How does a nanobody grip a surface where hydrophobic side chains lie among polar groups that are already content in water? That is the problem posed by this DUF2249 domain-containing protein from Burkholderiales. The site spans a strand, a helix and nearby loops, and any polar group buried there needs a new partner.

Target sequence: METEISLNACGLQPPEPMELVLEAISQLQPNQRLRMLIDREPRPLYRILDNNGFLHTTQERPDYLYEILIWHKT

Starting nanobody: EVQLVESGGGLVQPGRSLTLSCAASGFTISNAYMGWYRQAPGKQRELVALISEHIIRYADSVKGRFTISRDNAKNSIYLQMNSLRPEDTALYYCAKSDKKRINMGVDDVDYWGQGTQVTVSS

Predicted starting complex, target first:
Amino acid sequence: METEISLNACGLQPPEPMELVLEAISQLQPNQRLRMLIDREPRPLYRILDNNGFLHTTQERPDYLYEILIWHKT
Amino acid sequence: EVQLVESGGGLVQPGRSLTLSCAASGFTISNAYMGWYRQAPGKQRELVALISEHIIRYADSVKGRFTISRDNAKNSIYLQMNSLRPEDTALYYCAKSDKKRINMGVDDVDYWGQGTQVTVSS
């Protein structure tokens, strides 16, 4: 049902990870979710997601990367 | 001149593997939006996998079985196809889009290869 799109933002310096995720979610359709992999927790992103109608979950992987799932609230 | 040349297709038994290759010329693939599409007889061409510098997307029917990859030094993309099924039988095309869309539909593709046939049969 939901299509998953993977974004690898590891190894990048600010503001590039933020630019990539914002570009990706601007194209995200209601039946899709974005799986973002990144090497630091992008805490400023969470308020932006909330303000723009997105939900997310964040998990720290055993290899210390962060996996953030992002999808439309409604 | 943009050219996309596919190779690696063939006849295989169900459950076996194949690796498709697409050699690109006329542009550098490192930040391009490229993908694999397939067309089975009597069906519409459909996306199999998409890759860009930072984005990977798979069709649901192949997720977990197929892996798209890129080798910037060889200016090539690949499709590793594992656990092949008869329904994977199709003409497989390499594709490039200048439009940088994560929802790269057939109409968004600007350049097509000639295709390589994959046939999965007992």

All structures and outcomes here come from computation, and none has been measured in an experiment. Residues are numbered sequentially along each chain, not by an antibody scheme. Each candidate is a mutation of the working design, the best nanobody so far.

## Candidate 1: Asn103→Val

In the binder's CDR3, Asn103 hydrogen-bonds to the target's Gln27 backbone and to Gln32, and rests against Gln29. What happens when branched, nonpolar valine takes its place?

Result: The modelled interface deteriorates sharply, and the starting design stays. No reliable binding arrangement emerges, plausibly because valine's side chain cannot supply the amide's hydrogen bonds.

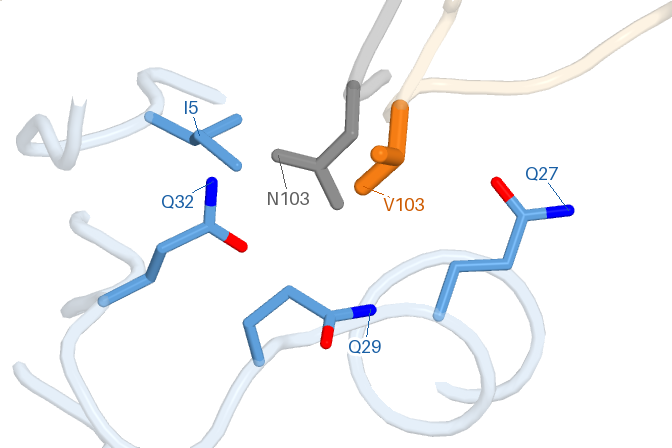
Asn103→Val, with the old side chain in gray, the new one in orange, and target Ile5, Gln27, Gln29 and Gln32 in blue. Throughout, dashed lines are the polar contacts of just the one model drawn; the text goes by what most predictions agree on, which may be fewer bonds.

## Candidate 2: Arg57→Val

Arg57, in CDR2, lies against Thr3 and Ile5 of the target strand. How does a short, uncharged side chain fare there?

Result: The candidate ranks higher and becomes the working design. Val57 keeps only the contact with target Ile5. Arginine had no salt bridge to lose, and a compact residue that favors strands may fit more easily.

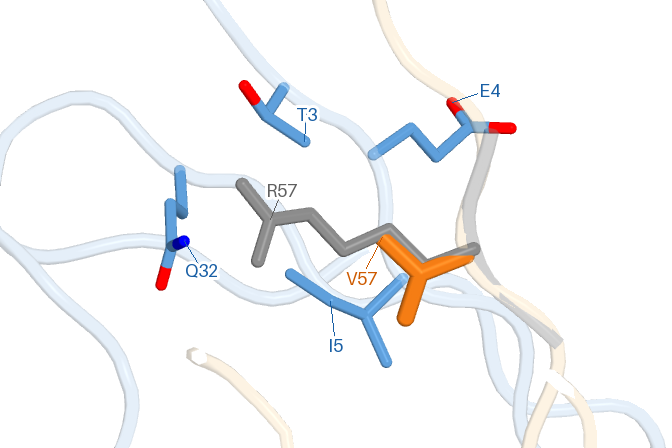
Arg57→Val beside target Thr3, Glu4, Ile5 and Gln32.

## Candidate 3: Arg101→Asn

Arg101 in CDR3 only grazes the target's Gln27. Does exchanging its charge for a small amide matter?

Result: The ranking is essentially unchanged, so arginine stays. Asparagine makes the same glancing contact, suggesting that the charge contributes little.

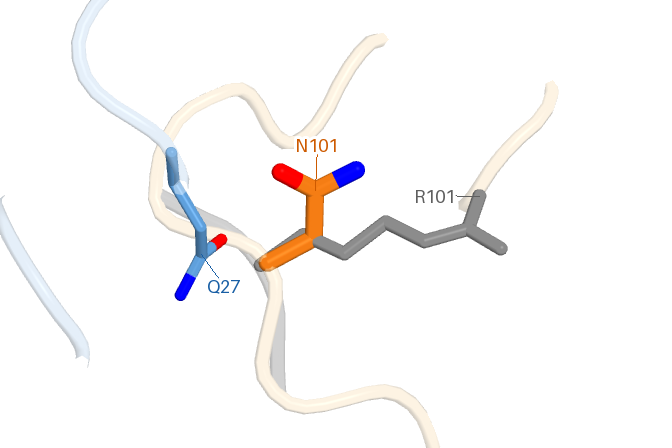
Arg101→Asn near target Gln27.

## Candidate 4: Arg101→Ser

What if Arg101, with its faint touch on target Gln27, shrinks to serine?

Result: The model finds binding about as likely as before, and the mutation is not kept. Serine also brushes Gln27, as might be expected at the rim of an interface.

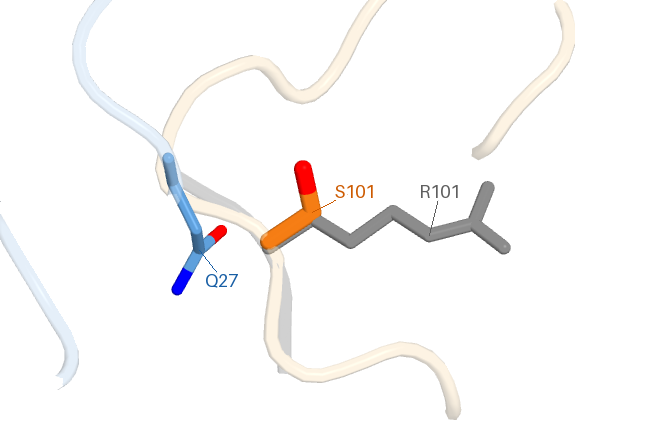
Arg101→Ser near target Gln27.

## Candidate 5: Asn103→Gln

Asn103 hydrogen-bonds to the target's Gln27 backbone and Gln32. What follows if its amide sits one carbon farther out?

Result: This is a poorer predicted binder, and Asn103 stays. Glutamine retains those hydrogen bonds and the packing against target Gln29, so the contacts do not explain the drop. Perhaps the longer chain costs more to hold still.

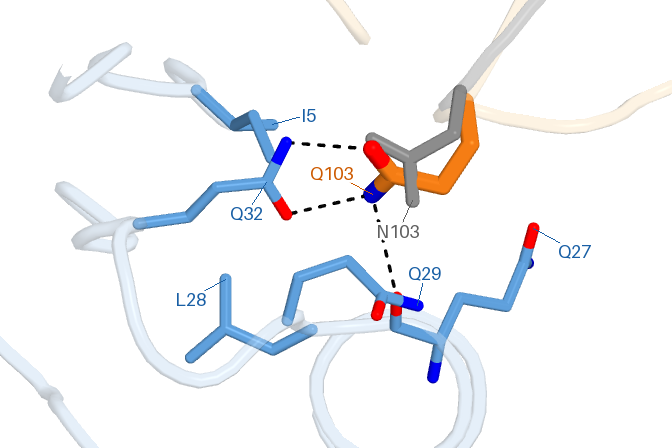
Asn103→Gln among target Gln27, Leu28, Gln29 and Gln32.

## Candidate 6: Asn103→Trp

Tryptophan brings a broad aromatic face. How does it suit the place Asn103 occupies among the target's Gln27, Gln29 and Gln32?

Result: The candidate ranks far lower and is set aside. The model cannot place the nanobody with confidence; the ring is probably too bulky to reproduce the small amide's interactions.

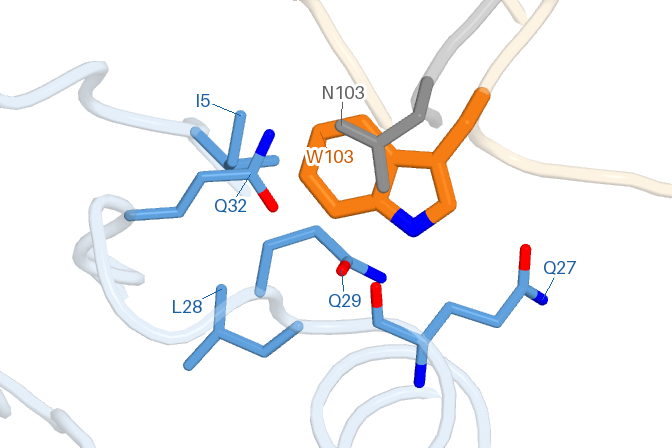
Asn103→Trp among target Gln27, Leu28, Gln29 and Gln32.

## Candidate 7: Val57→Asn

Val57 leans on the target's Ile5. What does a polar residue of similar size do here?

Result: The modelled interface holds about level, and valine is retained. Asn57 still meets target Ile5, while binder Ile102 gains contact with target Ala24. Size may matter more than polarity at position 57.

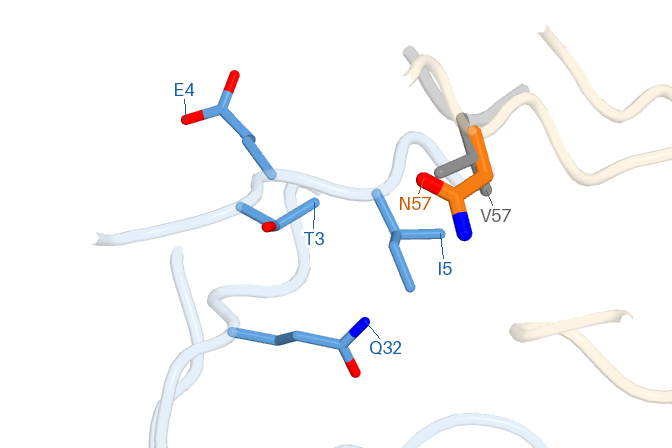
Val57→Asn beside target Thr3, Glu4, Ile5 and Gln32.

## Candidate 8: Asn103→Val

The working design now carries Val57, with Asn103 still engaging target Gln27, Gln29 and Gln32. How does valine at 103 fare in this setting?

Result: By the model, the candidate is far less likely to bind, and it is dropped. Again no dependable complex forms, which suggests that Val57 cannot offset the missing amide.

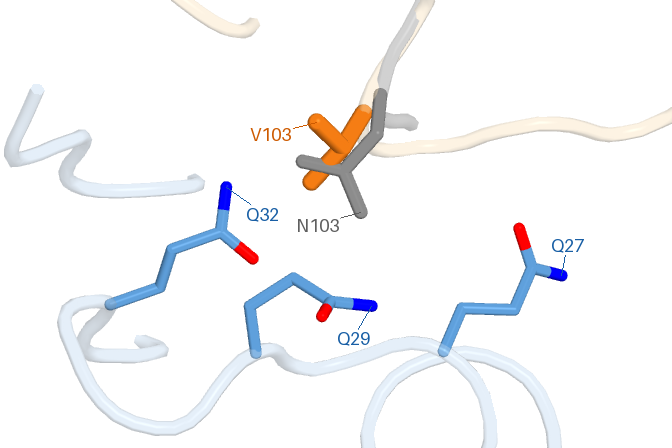
Asn103→Val with target Gln27, Gln29 and Gln32.

## Candidate 9: Asn103→His

Histidine can donate and accept hydrogen bonds. Can it take over those that Asn103 makes to the target's Gln27 backbone and Gln32?

Result: It gives a much poorer predicted binder, so asparagine remains. His103 lies against target Gln27 and Gln29 without the hydrogen bonds, and binder Lys63 comes near the like charge of target Arg35. The ring likely presents its nitrogens at unsuitable angles.

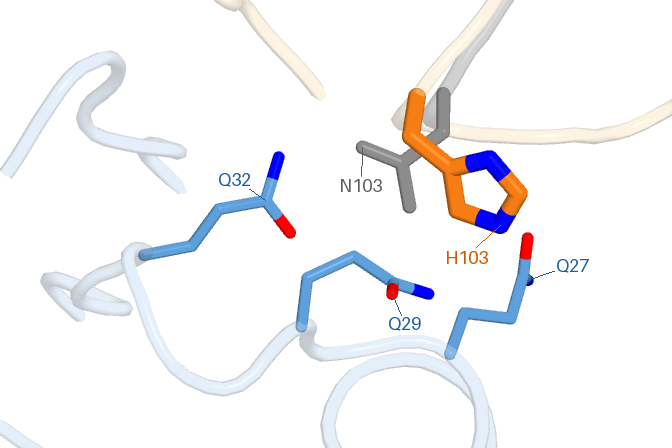
Asn103→His with target Gln27, Gln29 and Gln32.

## Candidate 10: Ile55→Pro

Ile55 in CDR2 nestles against the target's Ile5 and Leu7. What comes of proline, which restricts the backbone?

Result: The candidate ranks lower and is not kept. Pro55 only skims target Ile5, Ser6 and Leu7, and binder His54 loses its hydrogen bonds to target Asn8. Farther along, binder Tyr58 and Asp60 gain backbone bonds to target Glu4 and Glu2, and binder Val57 reaches target Thr3. Those gains apparently do not repay the local disruption.

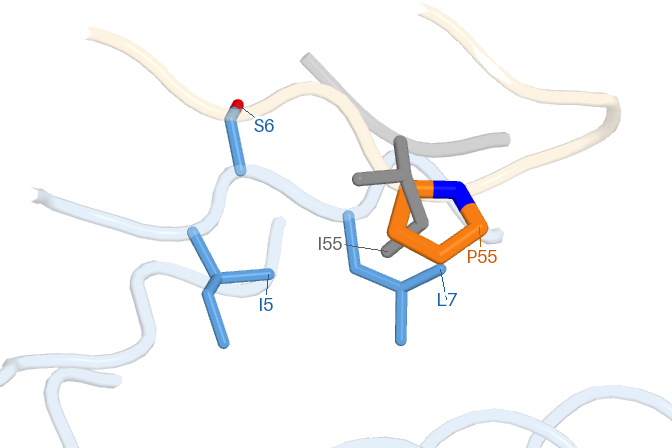
Ile55→Pro opposite target Ile5, Ser6 and Leu7.

## Candidate 11: His54→Gln

His54 in CDR2 pairs backbone to backbone with target Asn8, makes a further hydrogen bond to that residue's backbone, and touches target Leu12 and Leu20. How does a flexible amide compare with its ring?

Result: The modelled interface deteriorates, and histidine stays. Gln54 keeps the backbone pairing and Leu20 but loses the additional bond and Leu12. The ring seems better shaped to span the leucines.

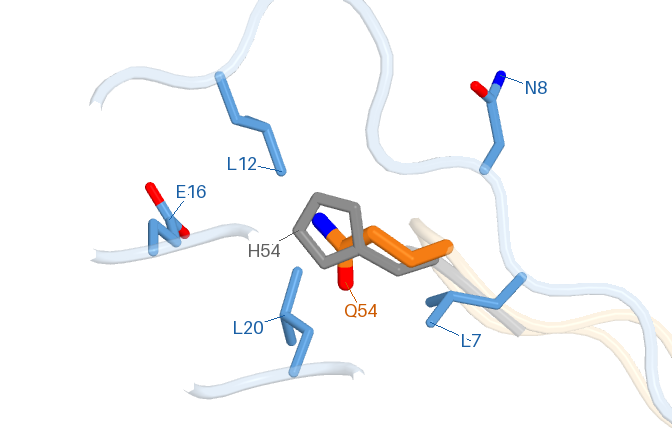
His54→Gln near target Asn8, Leu12 and Leu20.

## Candidate 12: Val57→Tyr

Val57 sits against target Ile5. What does a large aromatic side chain make of this spot?

Result: The candidate ranks much lower, leaving valine in place. Tyr57 merely brushes target Thr3, Glu4 and Ile5, although binder Ile102 picks up target Ala24. The ring probably cannot settle against the strand as shorter side chains do.

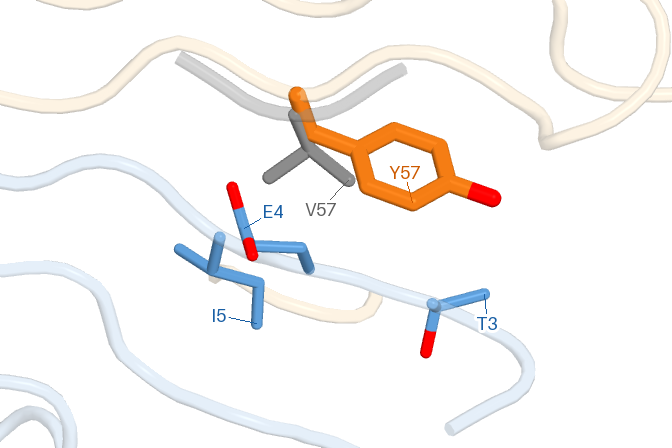
Val57→Tyr beside target Thr3, Glu4 and Ile5.

## Candidate 13: Tyr33→Trp

The binder's Tyr33, in CDR1, has no lasting contact with the target. Does enlarging its ring make a difference?

Result: The modelled interface improves, and Trp33 joins the working design. It has no lasting target contact either, but binder Ile102 now rests against target Leu28. The effect may be indirect, with tryptophan helping to position CDR3.

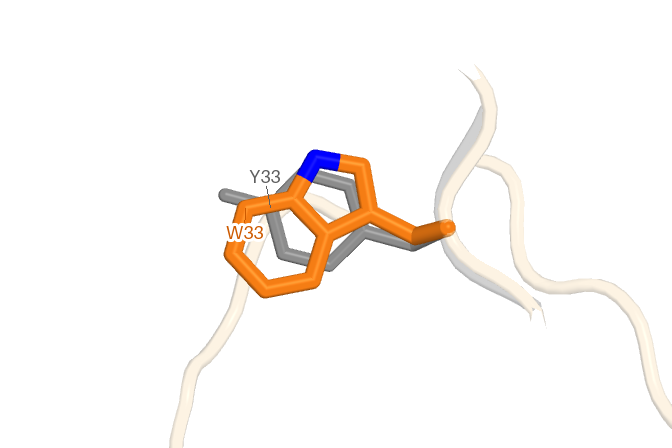
Tyr33→Trp, with no target residue close enough to be drawn.

## Candidate 14: Tyr58→Thr

Tyr58 in CDR2 makes only fleeting contact with target Thr3 and Glu4. What changes with small, branched threonine?

Result: This is a better predicted binder, and Thr58 is carried forward. Its backbone hydrogen-bonds to that of target Glu4, and binder Val57 and Asp60 meet target Thr3. In exchange, His54 loses its additional bond to target Asn8, Ile55 leaves target Ile5, and Asp60 nears the like charge of target Glu2. Threonine's preference for strands may extend the pairing enough to outweigh these costs.

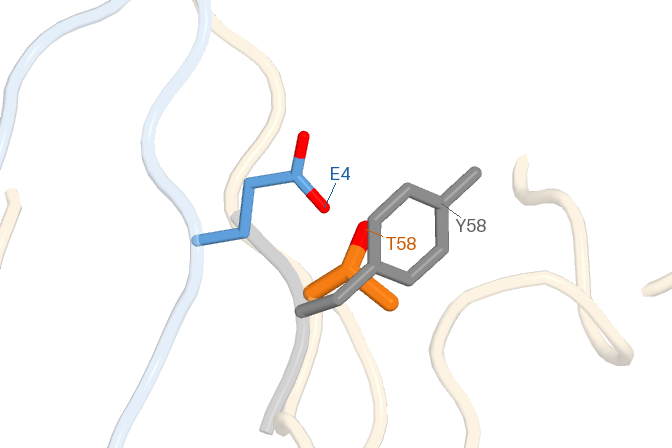
Tyr58→Thr opposite target Glu4.

## Candidate 15: Asn103→Val

With Trp33 and Thr58 installed, Asn103 still contacts target Gln27, Gln29 and Gln32. Does valine behave differently now?

Result: The model makes it much less likely to bind, and Asn103 is retained. Val103 finds no stable partner, binder Ile102 loses target Leu28, and binder Lys63 approaches the positive target Arg33. Longer strand pairing apparently cannot replace the polar anchor in CDR3.

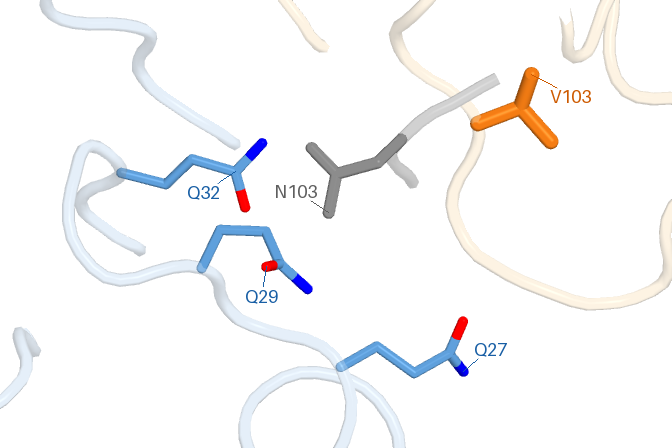
Asn103→Val near target Gln27, Gln29 and Gln32.

## Candidate 16: Ile55→Thr

Ile55 now rests on target Leu7. What if it keeps its branching but becomes smaller and more polar?

Result: The candidate ranks lower, so isoleucine stays. Thr55 hardly reaches target Ile5, Ser6 and Leu7. As with proline, reduced hydrophobic packing is a likely cause.

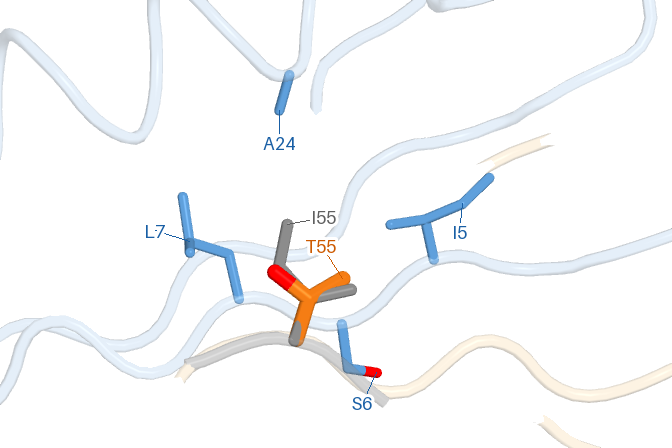
Ile55→Thr opposite target Ile5, Ser6 and Leu7.

## Candidate 17: His54→Met

His54 pairs with the backbone of target Asn8 and contacts target Leu12 and Leu20. How does nonpolar methionine suit these neighbors?

Result: The modelled interface deteriorates greatly, and histidine is kept. Met54 preserves the backbone pairing and Leu12 but gives up Leu20. Like glutamine, this flexible chain seems unable to bridge the leucines.

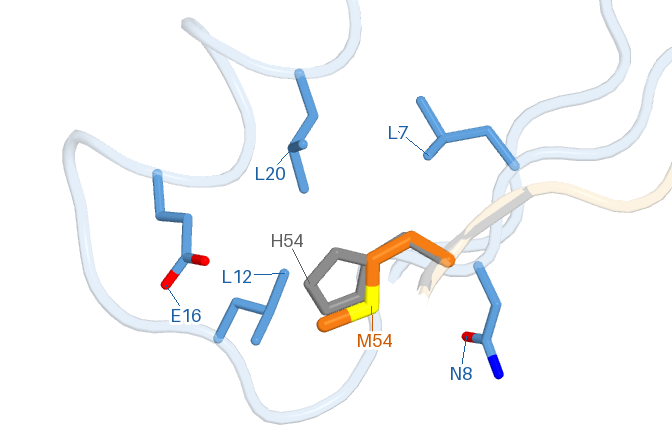
His54→Met near target Asn8, Leu12 and Leu20.

## The final design

The best design overall is candidate 14, carrying Tyr33→Trp/Arg57→Val/Tyr58→Thr. It ranks far higher than the start, and its interface is predicted with confidence.

Final sequence: EVQLVESGGGLVQPGRSLTLSCAASGFTISNAWMGWYRQAPGKQRELVALISEHIIVTADSVKGRFTISRDNAKNSIYLQMNSLRPEDTALYYCAKSDKKRINMGVDDVDYWGQGTQVTVSS

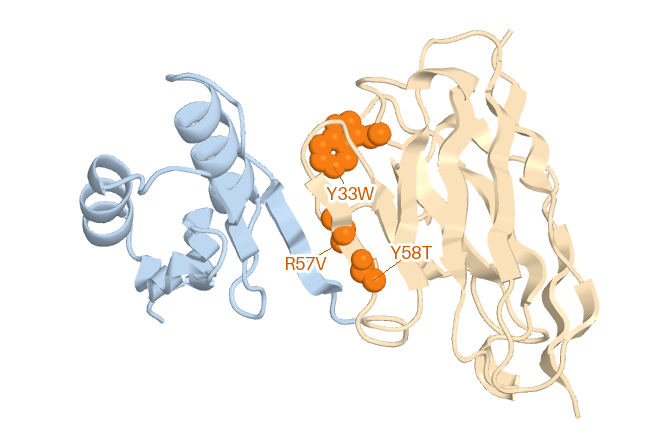
The final complex, with the target in pale blue, the binder in pale orange, and the side chains of Trp33, Val57 and Thr58 as orange spheres.

## What does this target want?

The predictions favor a binder that runs alongside the target's strand, with the backbones of binder His54, Ile56, Thr58 and Asp60 bonded to those of target Asn8, Ser6, Glu4 and Glu2. Along this stretch they prefer histidine at 54 to span target Leu12 and Leu20, hydrophobic isoleucine at 55 against target Leu7, a compact residue at 57 over target Ile5, and strand-favoring threonine at 58.

In CDR3, the modelled grip comes from Ile102, against target Ile5, Gln27 and Leu28, and from the short amide of Asn103, bonded to target Gln27 and Gln32. Tryptophan is favored at binder position 33, probably as indirect support, while position 101 accepts arginine, asparagine or serine about equally.

The predictions argue against flexible replacements at 54, proline or threonine at 55, and long or bulky side chains at 57. They also disfavor every substitute tried for Asn103, even its close relative glutamine.